A binder for this site on chloramphenicol acetyltransferase from Sulfobacillus faced a mixed chemical problem. The largely helical surface presented aromatic and aliphatic side chains alongside acids and bases. Covering nonpolar groups releases ordered water, but covering a charge strips away hydration that a suitable partner must replace.

The target sequence was: MQEPDLTLIRHLKNHGKFEEAREQLAQWMEAEADNPYLEFEMGLILDGLESLTDAIDFYNRAMEHDPPNALKRRIFISLANDLRLKGKIYDSRQWLEQARKEFPHDMAIDLFYALSLWKDDDRGSAFRLVWTMILNEPTFKDLDPYRTTLRHYSRHFNDRP

The starting minibinder, 86 residues long, was: MSFLERARRRVRRLQRRVAEDGSASSSAVLALAFASMIVDSTDDGESSEETEEELSELFEIVESDDESAAASAVSIFLRFLARLAS

The predicted pose of the binder on its target:
Amino acid sequence: MQEPDLTLIRHLKNHGKFEEAREQLAQWMEAEADNPYLEFEMGLILDGLESLTDAIDFYNRAMEHDPPNALKRRIFISLANDLRLKGKIYDSRQWLEQARKEFPHDMAIDLFYALSLWKDDDRGSAFRLVWTMILNEPTFKDLDPYRTTLRHYSRHFNDRP
Amino acid sequence: MSFLERARRRVRRLQRRVAEDGSASSSAVLALAFASMIVDSTDDGESSEETEEELSELFEIVESDDESAAASAVSIFLRFLARLAS
Repeated sequence: MQEPDLTLIRHLKNHGKFEEAREQLAQWMEAEADNPYLEFEMGLILDGLESLTDAIDFYNRAMEHDPPNALKRRIFISLANDLRLKGKIYDSRQWLEQARKEFPHDMAIDLFYALSLWKDDDRGSAFRLVWTMILNEPTFKDLDPYRTTLRHYSRHFNDRP
Repeated sequence: MSFLERARRRVRRLQRRVAEDGSASSSAVLALAFASMIVDSTDDGESSEETEEELSELFEIVESDDESAAASAVSIFLRFLARLAS
């Protein structure tokens, strides 16, 4: 499926006109049913309107309509974030576990997964994940002098009961 | 509105930006994760001057999008963890 031209919708959102963006996009969705790009964008608009339940519904619809991989990554992150904000921590973590299988070593996915663990009071696992991500991230070159020390902290978290 | 309430709202806005956009630097994403963990671990009315300074420093890293700020973000979070454990 080809990505639609969302320039107008994103312009309205960027200027805080979320209700106008929603109304315009709803008309496009009437004309093009089951388009995951439109469903995902509606979810983003509803996030801006603080309508998390409705946003989650549209993210689920987008996921069910066979999104291309680049879009699927964005749906995983937005859906899991809204679920965590609503207190649905287990559901959020389950989606991120699937996301980590499909997009391994993705920094944003791993950080939102760590946030779900932290919220679920599994702070030890969250620390271990963050430390492992830091140690494996090649763009953190300013940490090169400290990697031995950071690796030691990682082993400490892994040894805890 | 208290500092911590403003910080929680800012964290939520930045989390949505990362979820929507996906283009933030690794250092900014890391700093946001640390800020998120701090606000989740800090009760209303319990924020110290040290915690407020740590959050402000992390927000500056997120907003600067400076790829070379990972060591600063880690240092800030380690100070928070040391205080939490005491």

Every structure and binding effect described here was predicted by computer, and none was measured. The binder met the target with its helices 1, 2 and 4. Each mutant was built on the best design so far, called the incumbent, and compared with it.

The helix 1 mutation E20D left predicted binding essentially unchanged. Like the glutamate, the aspartate rested against target L44 and made a backbone hydrogen bond with target R74. Binder R16 also gained salt bridges to target D47 and D82, without net benefit. The length of this acid seemed to matter little, and the starting design remained the incumbent.

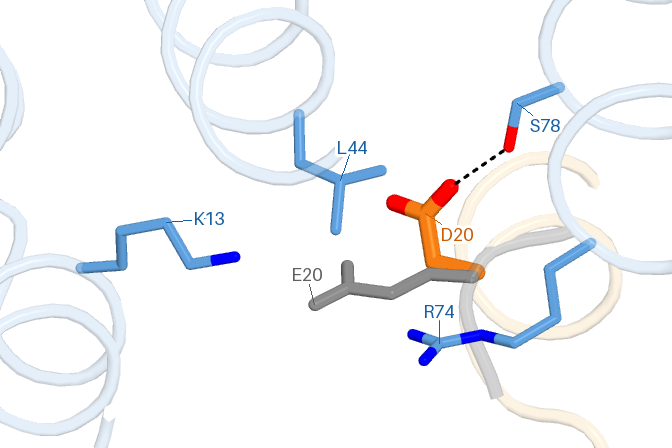
E20D is shown with target K13, L44, R74 and S78, with the old side chain in gray, the new one in orange and target residues in blue. Here and below, any dashes link polar atoms that lie close in one sampled model; the discussion ignores those that don't recur across predictions.

Swapped into helix 1 of the incumbent, A19D severely impaired modelled binding. Alanine had sat against target I77, whereas aspartate only grazed target R74 and S78. Binder Q15 and E20 lost their hydrogen bonds to target R84 and R74, and new contacts elsewhere did not compensate. A charge probably could not settle where a methyl group had met hydrocarbon. Alanine was kept.

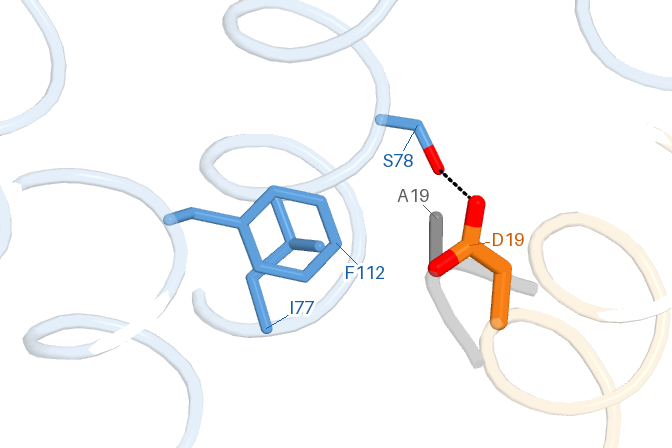
A19D is shown beside target I77, S78 and F112.

Judged against the incumbent, the S41A mutant had a predicted hold that was neither firmer nor looser. Removing this helix 2 hydroxyl removed a hydrogen bond to target W118, while binder L78 picked up contact with target Y153. The bond may have been worth little, as often happens when water can supply an equivalent partner. Serine stayed.

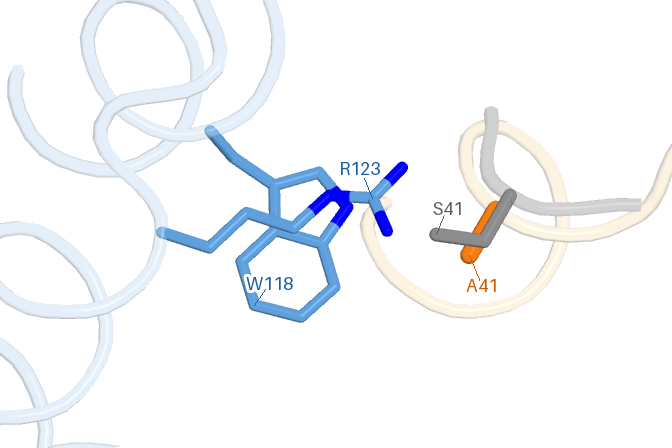
S41A is shown with target W118 and R123.

For L78V, in helix 4, the computed outcome was flat. Leucine and valine both leaned on target W131, suggesting that the smaller hydrocarbon still reached the ring well enough. Binder S26 lost its contact with target E137 at no evident cost. The mutation was not adopted.

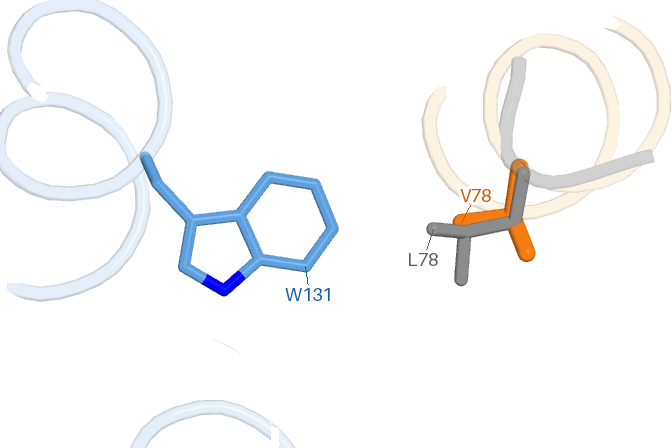
L78V is shown next to target W131.

The model suggested that V29K, in helix 2, enhanced recognition of the target. Valine had touched target M107 and L111; lysine lay along target A108 and L111, and binder S26 lost contact with target E137. No new salt bridge appeared, so the contacts did not readily explain the gain. Lysine may have suited the helix better than a beta-branched residue, while offering a nonpolar stem and a water-loving tip. This mutant became the incumbent.

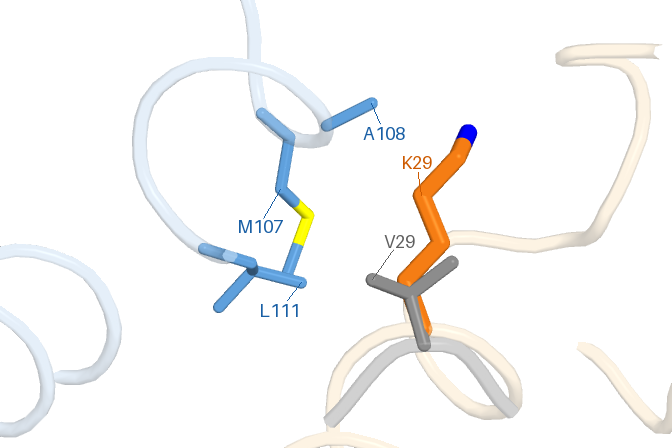
V29K is shown with target M107, A108 and L111.

In helix 1, Q15L strengthened predicted binding. Glutamine had hydrogen bonded to target R84 and touched target F112. Leucine gave up the bond but nestled against both F112 and L115 of the target. Elsewhere, binder R12 gained a salt bridge to target E50, and binder S41 a hydrogen bond to target R123. Better coverage of the nonpolar patch, perhaps helped by these polar links, apparently outweighed the loss. The incumbent now carried V29K+Q15L.

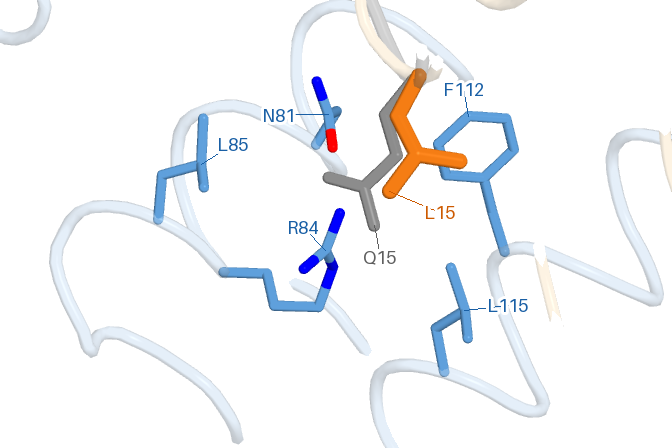
Q15L is shown among target N81, R84, L85, F112 and L115.

Introduced into this incumbent, F34P greatly impaired computed binding. The helix 2 phenylalanine had covered target V130, but the mutant could not be placed reliably on the target, so its contacts were unknown. Proline lacks the amide hydrogen needed for helical hydrogen bonding, and it probably distorted the helix as well as removing the aromatic ring. The mutation was discarded.

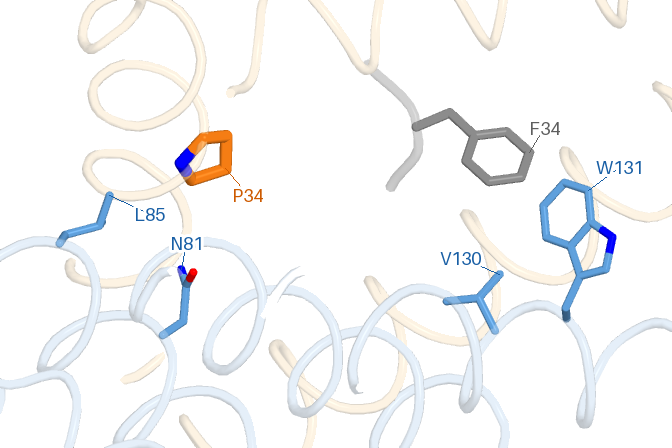
F34P is shown overlaid on the earlier design's pose, with target N81, L85, V130 and W131.

Compared with the incumbent, the A33W mutant was expected to hold the target far more loosely. The helix 2 alanine had touched target L111. Tryptophan hydrogen bonded to that residue's backbone and also reached target A114, L115, A126 and V130. However, binder F34 lost target V130, and binder M37 lost target A114 and L115. The rigid indole seemed to win its contacts by displacing its neighbors, and it was not retained.

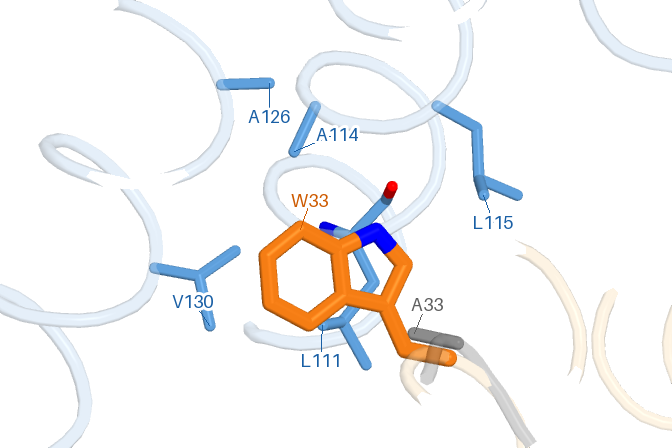
A33W is shown among target L111, A114, L115, A126 and V130.

The computed effect of F77N, in helix 4, was negative for binding. In the incumbent, the phenyl ring lay against target W118, whereas asparagine found no lasting partner on the target. The hydrogen bond from binder S41 to target R123 also disappeared. A short polar amide was presumably a poor substitute for an aromatic surface, and the incumbent stood.

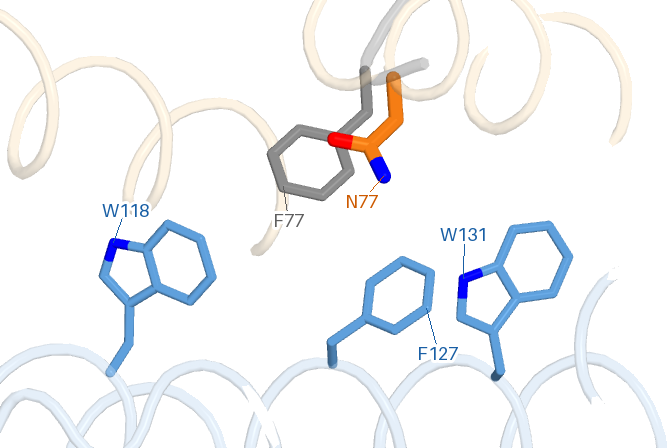
F77N is shown with target W118, F127 and W131.

Modelling indicated that S36L, in helix 2, strongly hindered recognition. Serine had fitted against target L115, and with leucine no trustworthy arrangement of the complex emerged. Pairing two leucines can look attractive, but hydrophobic contact helps only where there is room. Crowding was a plausible cause, though there were no dependable contacts to confirm it. Serine was retained.

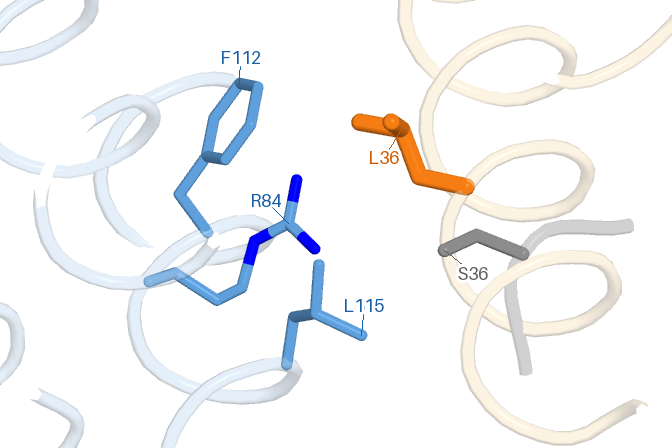
S36L is shown near target R84, F112 and L115.

The helix 1 mutation R16N weakened predicted binding. Arginine had lain against target D47 and formed a salt bridge with target E50, while asparagine merely brushed target D47, N81 and D82. Binder E20 also ended up near the like charge of target E41. This acidic region appeared to reward the reach and positive charge of arginine, which stayed in place.

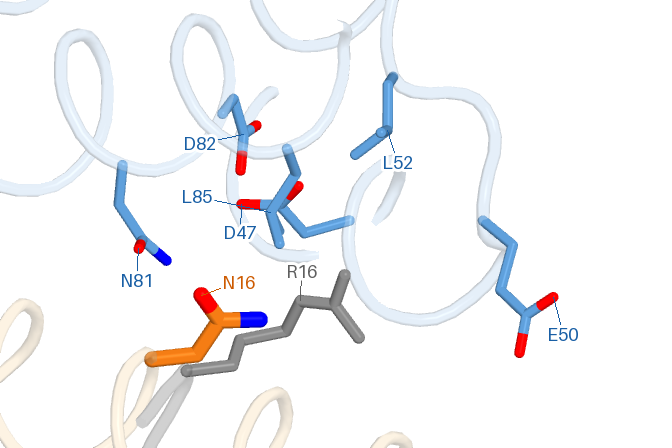
R16N is shown with target D47, E50, L52, N81, D82 and L85.

Placed in helix 4 of the incumbent, F77V impaired modelled binding. Valine touched target F127 instead of W118. Binder L78 lost contact with target Y153, and binder S41 its bond to target R123, although binder A19 and K29 gained some packing. Taken with F77N, this suggested that the position needed the size or shape of the ring, beyond simple hydrophobicity. Phenylalanine was kept.

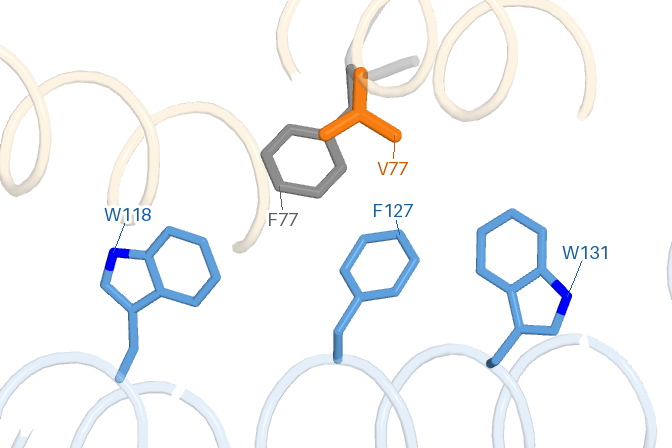
F77V is shown beside target W118, F127 and W131.

Relative to the incumbent, the predicted grip of the K29I mutant was looser. In the incumbent, this helix 2 lysine only skimmed target M107, A108 and L111, and isoleucine made fuller contact with them. Yet binder A33 lost target L111, and binder S41 its bond to target R123. Valine and isoleucine, both nonpolar and beta-branched, had each fared worse than lysine, hinting that helix preference or solvation mattered more here than packing. Lysine remained.

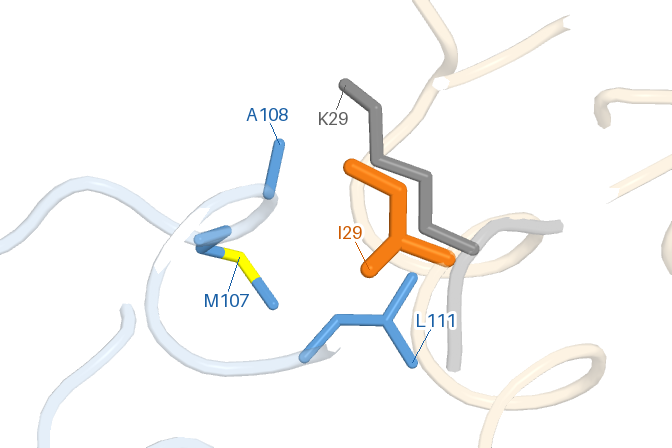
K29I is shown with target M107, A108 and L111.

For M37Y, in helix 2, the computed outcome was strongly negative. Methionine had fitted among target A114, L115 and W118, with a backbone hydrogen bond to W118. Tyrosine kept only the packing against W118, while binder A33 and F77 lost their contacts with target L111 and W118, respectively. A stiff ring probably could not follow the contour that the flexible chain had filled. The mutant was set aside.

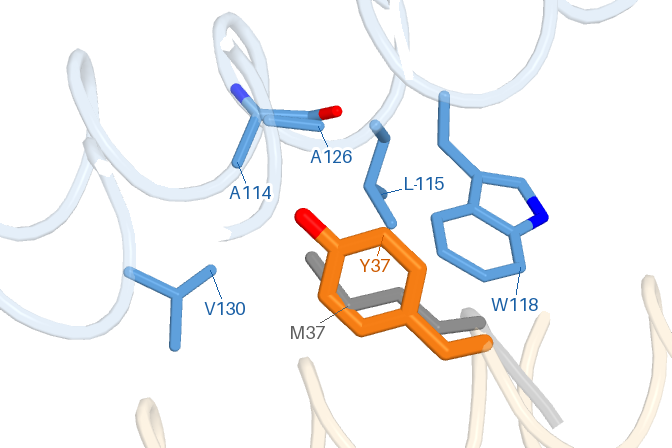
M37Y is shown among target A114, L115, W118, A126 and V130.

According to the model, A33M did not appreciably affect recognition. From helix 2, methionine kept alanine's contact with target L111 and added target L115, V130 and M133. Unlike tryptophan, it cost its neighbors nothing, so the space seemed to tolerate a flexible chain. The contacts did not reveal why the extra packing brought no gain. Alanine stayed.

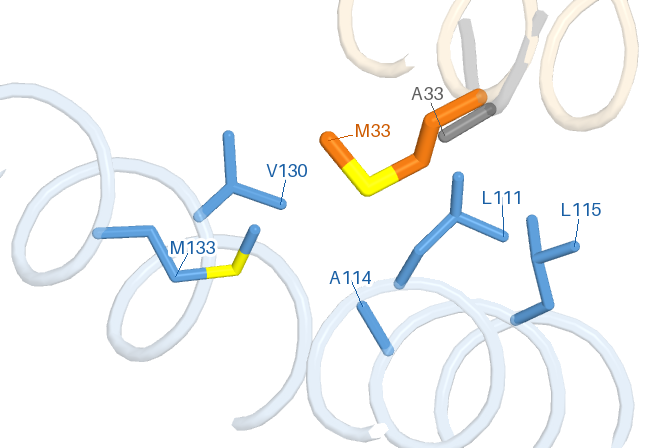
A33M is shown with target L111, A114, L115, V130 and M133.

The helix 2 mutation D40N sharply weakened predicted binding. Aspartate had formed a salt bridge with target K119, whereas asparagine made only glancing contact with target W118 and R123. Binder R12, S41 and F77 also lost their respective links to target E50, R123 and W118. Because the two side chains are nearly the same size, the missing charge was the likely cause. The incumbent was unchanged.

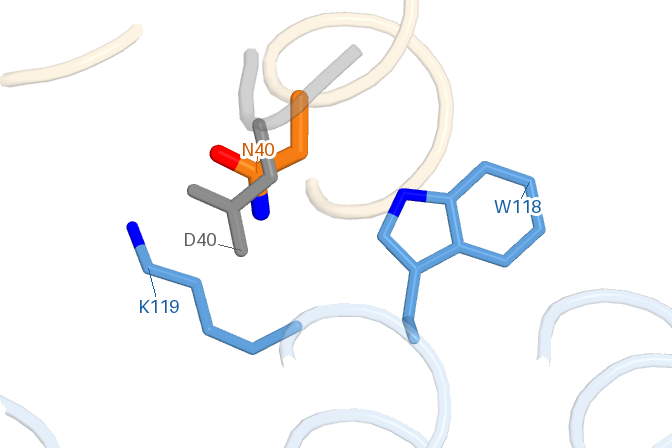
D40N is shown beside target W118 and K119.

The best design overall was V29K+Q15L, which had a confidently modelled interface and was predicted to bind far better than the start.

Its sequence was: MSFLERARRRVRRLLRRVAEDGSASSSAKLALAFASMIVDSTDDGESSEETEEELSELFEIVESDDESAAASAVSIFLRFLARLAS

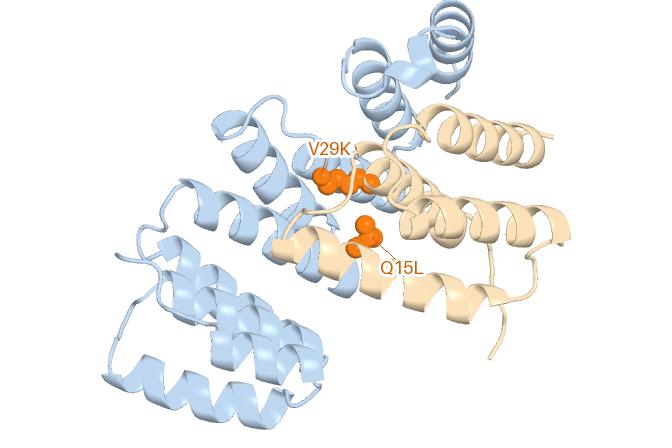
The whole final complex is shown with the target in pale blue, the binder in pale orange and the side chains changed by V29K+Q15L as orange spheres.

The predictions favored a closely fitted nonpolar interface supported by complementary charges. On binder helix 1, that meant leucine at position 15 against target F112 and L115, a long positive side chain at 16 near target E50, and a small nonpolar one at 19 against target I77. On helix 2, they favored lysine at 29, alanine or flexible methionine at 33, phenylalanine over proline at 34, a small residue at 36, methionine at 37 and an acid at 40 facing target K119. On helix 4, they favored an aromatic ring at 77 beside target W118. Binder positions 20, 41 and 78 tolerated the conservative mutations tried.

The changes to avoid, by these predictions, were proline within helix 2, large rings at 33 or 37, added bulk at 36, beta-branched residues at 29, an acid at 19, a smaller side chain at 77 and loss of charge at 16 or 40. Extra contacts alone were a poor guide, and a side chain was best judged together with its effect on its neighbors.